# A nanobody against Actinomyces acyl carrier protein

The target is the acyl carrier protein of Actinomyces.

Target sequence: MAEQSNDDVLAVITQIVSEESGVDAEDITRSTTFAQDLDVDSLGLLTIATQVEERFGVALDDSLIPTLPTVGALVDLVTAKRA

Starting nanobody, numbered sequentially along the chain: EVQLLESGGGEVQPGGSLRLSCAASGFTFSDYHMSWYRQAPGKQREWVSTIYTKGLTLYAESVKGRFTISRDNAKNTLYLQMSSLRAEDTAVYYCAAVAPGYMIYADDDDNPDGYWGQGTLVTVKP

This is the structural model for those sequences.
Amino acid sequence: MAEQSNDDVLAVITQIVSEESGVDAEDITRSTTFAQDLDVDSLGLLTIATQVEERFGVALDDSLIPTLPTVGALVDLVTAKRA
Amino acid sequence: EVQLLESGGGEVQPGGSLRLSCAASGFTFSDYHMSWYRQAPGKQREWVSTIYTKGLTLYAESVKGRFTISRDNAKNTLYLQMSSLRAEDTAVYYCAAVAPGYMIYADDDDNPDGYWGQGTLVTVKP
Repeated sequence: MAEQSNDDVLAVITQIVSEESGVDAEDITRSTTFAQDLDVDSLGLLTIATQVEERFGVALDDSLIPTLPTVGALVDLVTAKRA
Repeated sequence: EVQLLESGGGEVQPGGSLRLSCAASGFTFSDYHMSWYRQAPGKQREWVSTIYTKGLTLYAESVKGRFTISRDNAKNTLYLQMSSLRAEDTAVYYCAAVAPGYMIYADDDDNPDGYWGQGTLVTVKP
């Protein structure tokens, strides 16, 4: 049994993204875009990624992180790294 | 000179299929992450799918299971296979390239570390 489910991953990432962007967590979905919906730039997204790496104990490829367009894409990347 | 040239757009009935192509030149295609974006009339340009240099693919929720992104590095060409098309898929589809480690902004055509194509129109008749 995985220590955290995909729902747990989404919930944690949503909270991290909410704290970085200032957007309420309940307004963030898998389809939410970092650049357009949240006004998060590349530095902000790398900050989010660092917190995600710390929370989940995973290493994310820095070359991929700035090109992640949505919260759901980040969730899917983290889920793949933990599997 | 960098060029991204989309083709394969056209009119299609609901439930139909189309294959879009994006021919790339002027850069080392295999070193770039490649994406499709689309812009419906009156809406902001939205992300559709990305294929990374190492082959990982990601899809927007609205197209998962219906669209398949692929690339052929030998031909410097990006593809989007679209199936089960719906009226809401009607849009101008754009090819985009971004160097690893850089962000591309959907609402900004002047991305210094990325490139946009001119777009190809897909119309799914109601």

All structures and changes in binding described here are computed predictions, not measurements.

## CDR3 and CDR2 around target residues 61 to 67

The nanobody mutant Tyr102Ala + Asp113Tyr is expected to enhance affinity. The starting design cannot be placed reliably on the target, whereas this mutant can. Within CDR3, Ala102 only grazes target Pro66 and Thr67, and Tyr113 has no consistent partner, so these contacts do little to explain the gain. Neither change can be credited alone, and both carry forward into the parent sequence, the best design so far.

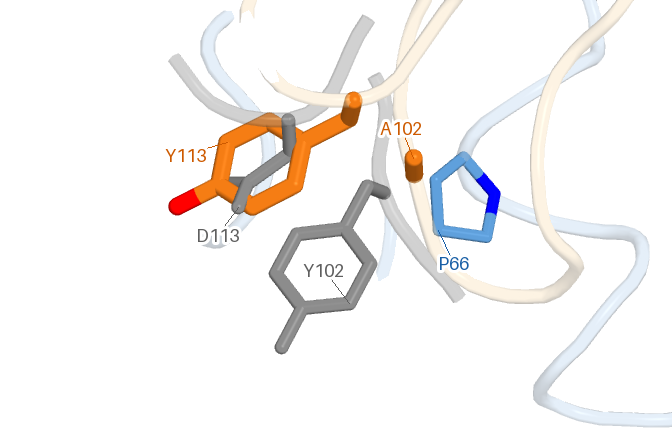
Tyr102Ala + Asp113Tyr near target Pro66, with old side chains in gray, new ones in orange and the target residue in blue. Dashes in these pictures mark polar contacts in a single prediction; the text follows the consensus of the predictions, so the two can differ.

Tyr52Ala + Met103Leu + Ala106Ser is predicted to be beneficial, and becomes the parent sequence. The nanobody shifts on the target. In CDR2, Ala52 still lies against target Leu64 but lacks the tyrosine's hydrogen bond to Thr67. Leu103 gives up the methionine's contacts with target Ser42, Leu45 and Pro66, and position 106 loses a faint contact with target Gln36.

Elsewhere, binder Lys54 loses its salt bridge to target Asp61, and binder Tyr105 leaves Ala35. In exchange, binder His33 rests on target Leu64 and hydrogen-bonds to the side chain of Ser63 instead of its backbone, while binder Val98 reaches Thr67. The benefit may come from this new seating, though no single change is isolated as its cause.

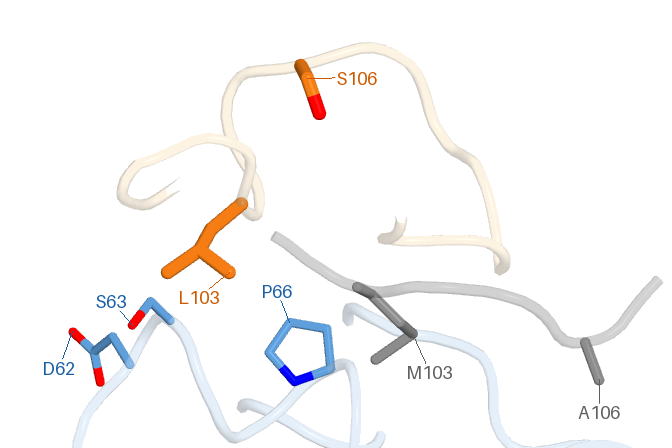
Met103Leu + Ala106Ser with target Asp62, Ser63 and Pro66, the old binder superimposed on the new pose.

## Side chains of the CDR loops

Leu58Tyr is expected to reduce affinity sharply. In the parent sequence, this CDR2 leucine sits against Asp76 and Leu77 on a target helix; with tyrosine, no dependable binding mode emerges. One possibility is that the site cannot accommodate the polar hydroxyl at the ring's tip. Leucine stays.

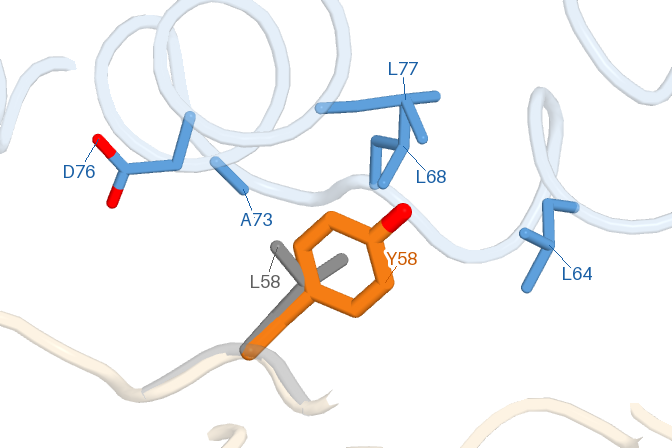
Leu58Tyr, overlaid on the parent's pose, with target Leu64, Leu68, Ala73, Asp76 and Leu77.

In CDR3, Asp110Tyr is predicted to be deleterious and is not kept. The aspartate only brushes target Asp41 and Ser42, whereas the tyrosine settles against Asp41, and binder Ile104 gains contact with target Pro66. The added contacts leave the poorer result unexplained.

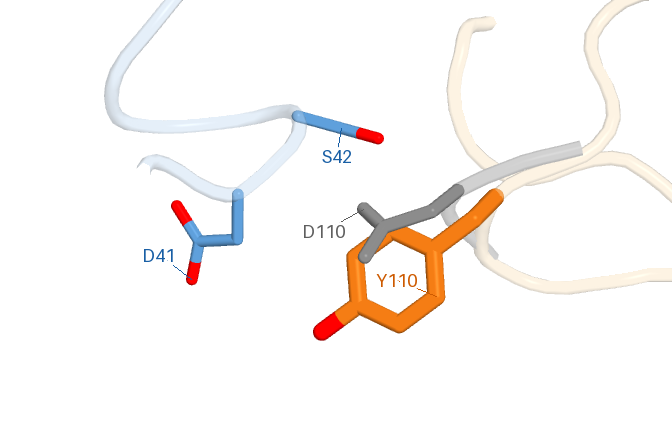
Asp110Tyr beside target Asp41 and Ser42.

For Leu56Trp, a large reduction in affinity is expected. The CDR2 leucine makes light contact with target Leu77 and Ala80, and the mutant has no well-defined position on the target. The indole may be too bulky for this edge of the interface, and the change is dropped.

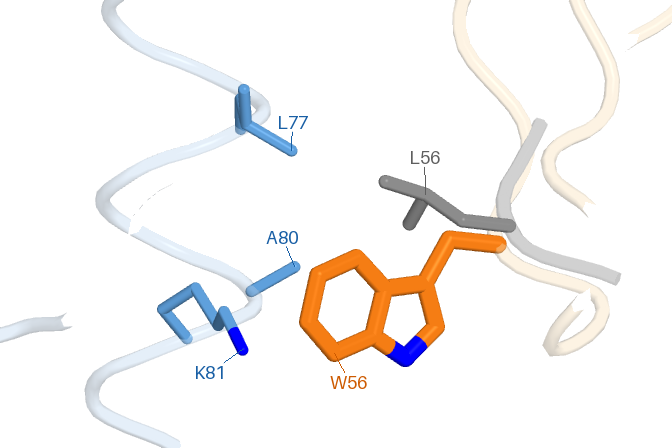
Leu56Trp next to target Leu77, Ala80 and Lys81.

His33Phe + Ile104Leu is predicted to be strongly deleterious and is discarded. His33, in CDR1, hydrogen-bonds to target Ser63 and lies against Ser63 and Leu64, while binder Ile104 has no lasting contact. The mutant's placement is uncertain. Phenylalanine cannot form that hydrogen bond, which makes it the likelier cause, although this pair does not separate the changes.

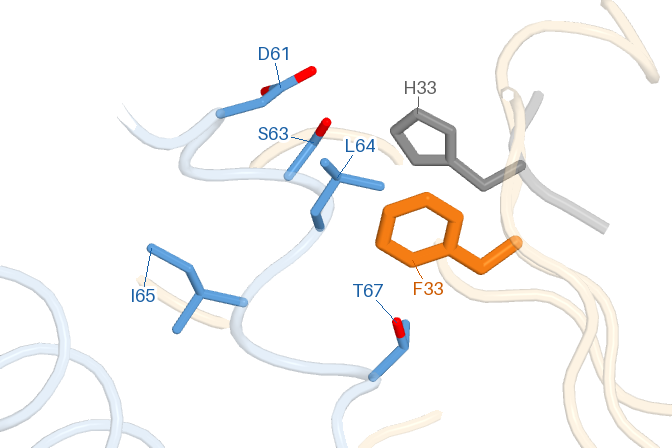
His33Phe among target Asp61, Ser63, Leu64, Ile65 and Thr67.

The prediction for Leu56Asp is neutral. In place of the leucine's light contacts, the aspartate leans on target Leu77 and forms a salt bridge with Lys81. Exposed ion pairs often barely repay the cost of shedding water, which may apply here. The parent sequence keeps Leu56.

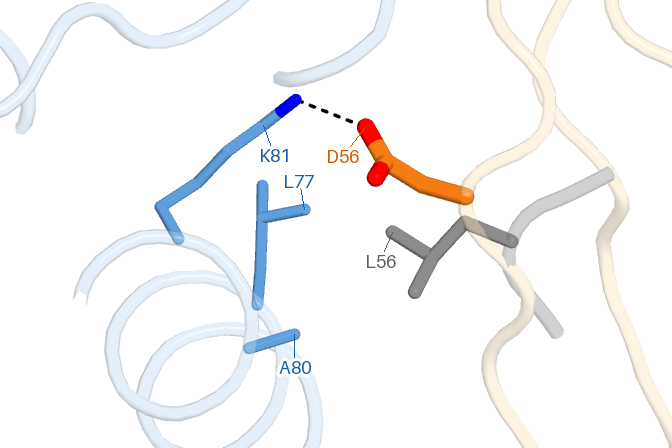
Leu56Asp with target Leu77, Ala80 and Lys81.

His33Phe + Tyr105Leu is expected to reduce affinity greatly. Binder Tyr105 has no regular partner in the parent sequence, whereas His33 engages target Ser63 and Leu64, and the mutant again lacks a reliable pose. Suspicion falls on the change common to both phenylalanine mutants. Neither change is retained.

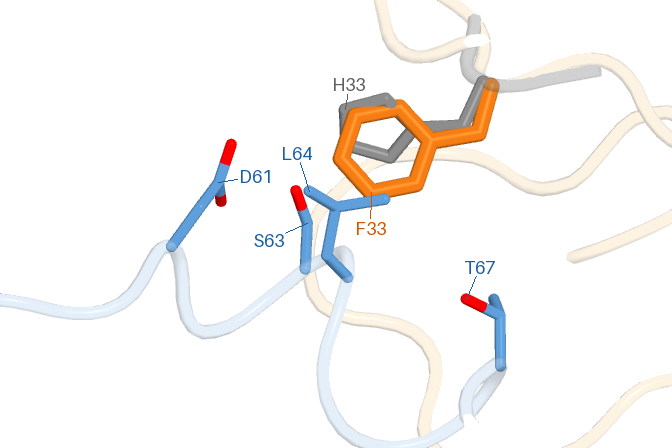
His33Phe, superimposed on the parent's pose, with target Asp61, Ser63, Leu64 and Thr67.

## CDR3 against target Pro66 and Thr67

Tyr113His is predicted to be deleterious. In the parent's current pose, Tyr113 lies against target Thr67, which histidine scarcely reaches. The smaller, more polar ring probably covers the threonine less well, and tyrosine stays.

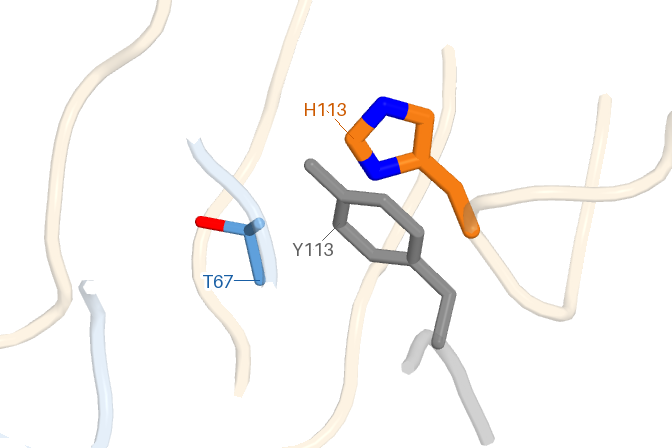
Tyr113His beside target Thr67.

Reduced affinity is expected for Pro112Val + Tyr113Asn. Binder Pro112 rests on target Pro66 and Thr67, with Tyr113 also against Thr67, but the mutant cannot be positioned with confidence. Losing the proline's rigidity, the tyrosine's broad surface or both could be responsible. The parent sequence stands.

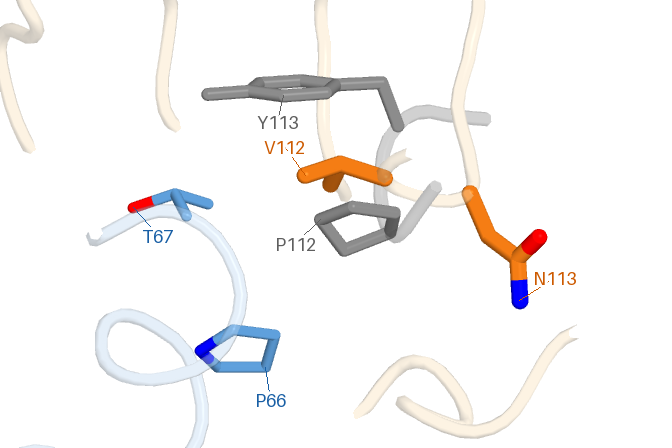
Pro112Val + Tyr113Asn facing target Pro66 and Thr67.

Leu103Met + Tyr113Asp is predicted to be deleterious and is set aside. The restored methionine regains contact with target Ser42 and Pro66, but Asp113 does not hold Thr67, and binder Pro112 parts from Pro66. Together with Tyr113His, this suggests that the tyrosine's contact matters more than anything the methionine recovers.

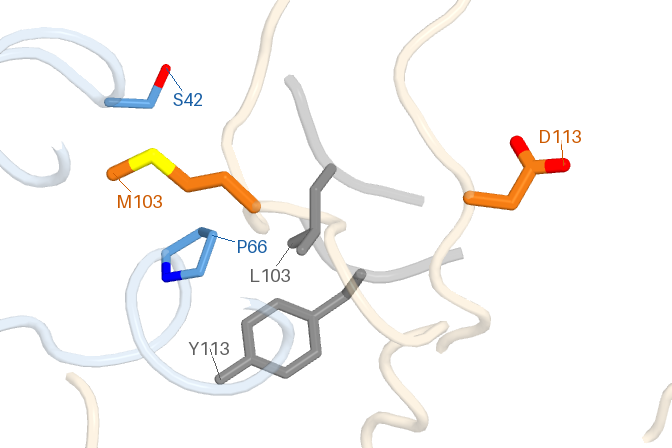
Leu103Met + Tyr113Asp with target Ser42 and Pro66, the old binder overlaid on the new pose.

## CDR2 and CDR1 around target Leu64 and Leu68

Leu58Phe is expected to enhance affinity greatly, and joins the parent sequence. The ring keeps the leucine's contacts with target Asp76 and Leu77 and extends to Leu64 and Leu68, spanning a hydrophobic patch. Binder Trp47 and Thr50 gain hydrogen bonds to the backbone of target Thr67, and Trp47 also meets Thr70. Fuller coverage of the patch appears to seat these neighbours better. Since tyrosine differs only by a hydroxyl, that group's polarity or extra length probably explains its opposite outcome.

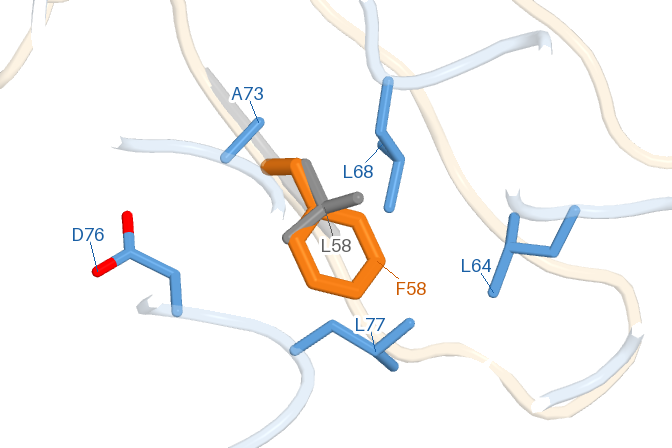
Leu58Phe among target Leu64, Leu68, Ala73, Asp76 and Leu77.

Phe58Val is predicted to be highly deleterious. Without the ring that bridges target Leu64, Leu68 and Leu77, the complex is no longer well defined. Valine, shorter even than leucine, is probably unable to reach across the patch. Phe58 remains.

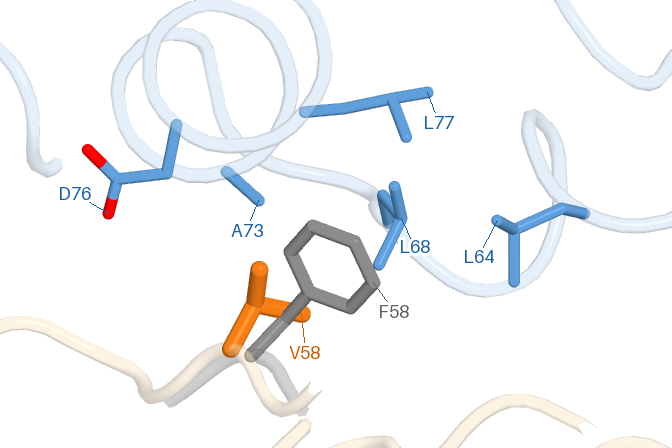
Phe58Val with target Leu64, Leu68, Ala73, Asp76 and Leu77.

On its own, His33Phe is expected to reduce affinity severely and is not kept. The histidine now hydrogen-bonds to both target Asp61 and Ser63 while resting against Ser63 and Leu64; phenylalanine yields no trustworthy pose. This change alone is therefore enough for a large predicted loss, most likely because its ring lacks hydrogen-bonding atoms.

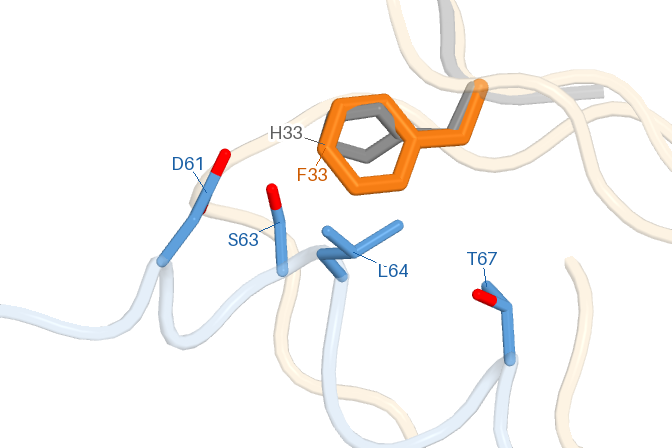
His33Phe, laid over the parent's pose, with target Asp61, Ser63, Leu64 and Thr67.

A strongly deleterious effect is predicted for His33Arg. Arginine could in principle pair with target Asp61, yet the mutant finds no clear binding mode. Its long, flexible side chain may be unable to reproduce the compact histidine's fit against Ser63 and Leu64. Histidine is retained.

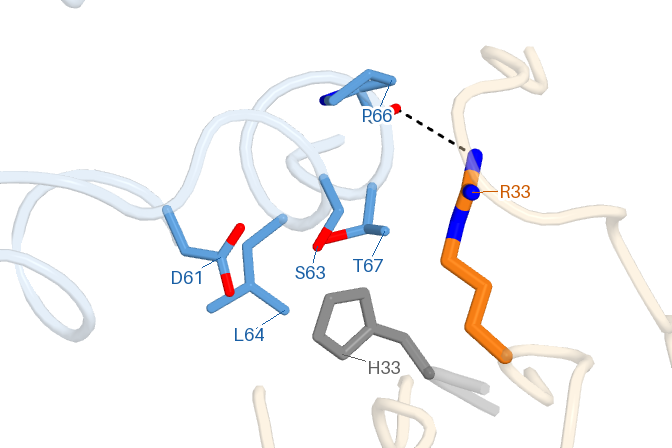
His33Arg near target Asp61, Ser63, Leu64, Pro66 and Thr67.

Thr50Asn is expected to reduce affinity markedly. This CDR2 threonine hydrogen-bonds to the backbone of target Thr67 and touches Leu68, and replacing it leaves the pose uncertain. Asparagine can also form hydrogen bonds, but its different reach and lack of a methyl group may prevent it from filling both roles. Thr50 stays.

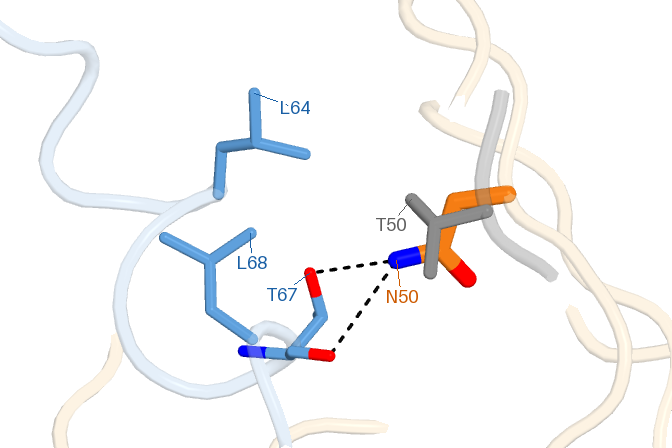
Thr50Asn beside target Leu64, Thr67 and Leu68.

## The whole interface

The best design carries Tyr52Ala + Leu58Phe + Tyr102Ala + Met103Leu + Ala106Ser + Asp113Tyr, which together are expected to enhance affinity greatly over the start.

Final sequence: EVQLLESGGGEVQPGGSLRLSCAASGFTFSDYHMSWYRQAPGKQREWVSTIATKGLTFYAESVKGRFTISRDNAKNTLYLQMSSLRAEDTAVYYCAAVAPGALIYSDDDDNPYGYWGQGTLVTVKP

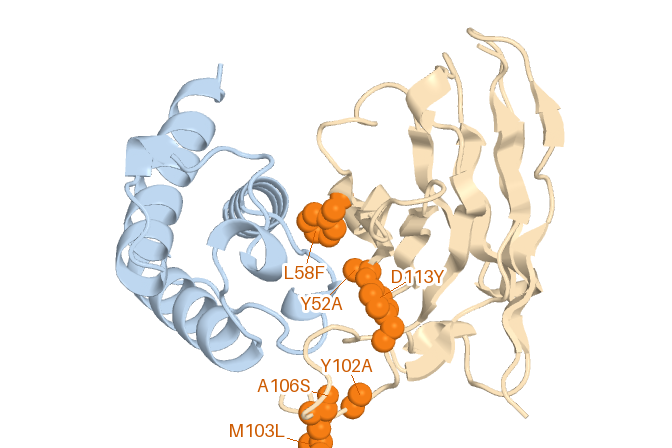
The final complex, with the target in pale blue, the binder in pale orange and side chains that differ from the start as orange spheres.

The predictions favor a binder that covers the target's Leu64, Leu68 and Leu77 patch and forms hydrogen bonds along its border. Of the residues tried, that means phenylalanine at binder position 58, histidine at 33 for target Asp61 and Ser63, and threonine at 50 for the Thr67 backbone. In CDR3, they favor keeping Pro112 and Tyr113 against target Pro66 and Thr67. A small residue at 52 fits beside target Leu64, though it is tested only in combination. The framework also takes part in the model, untested by any mutant: Trp47 lies on target Pro69, Thr70 and Ala73, while Glu61 and Lys64 form salt bridges with target Arg30 and Asp76, respectively.

The predictions disfavor tyrosine or valine at binder position 58, phenylalanine or arginine at 33, asparagine at 50, large aromatics at 56 and 110, and smaller polar residues at 113. Extra contacts at the margins, even a salt bridge, bring no predicted gain here, whereas a closer fit to the leucine patch does.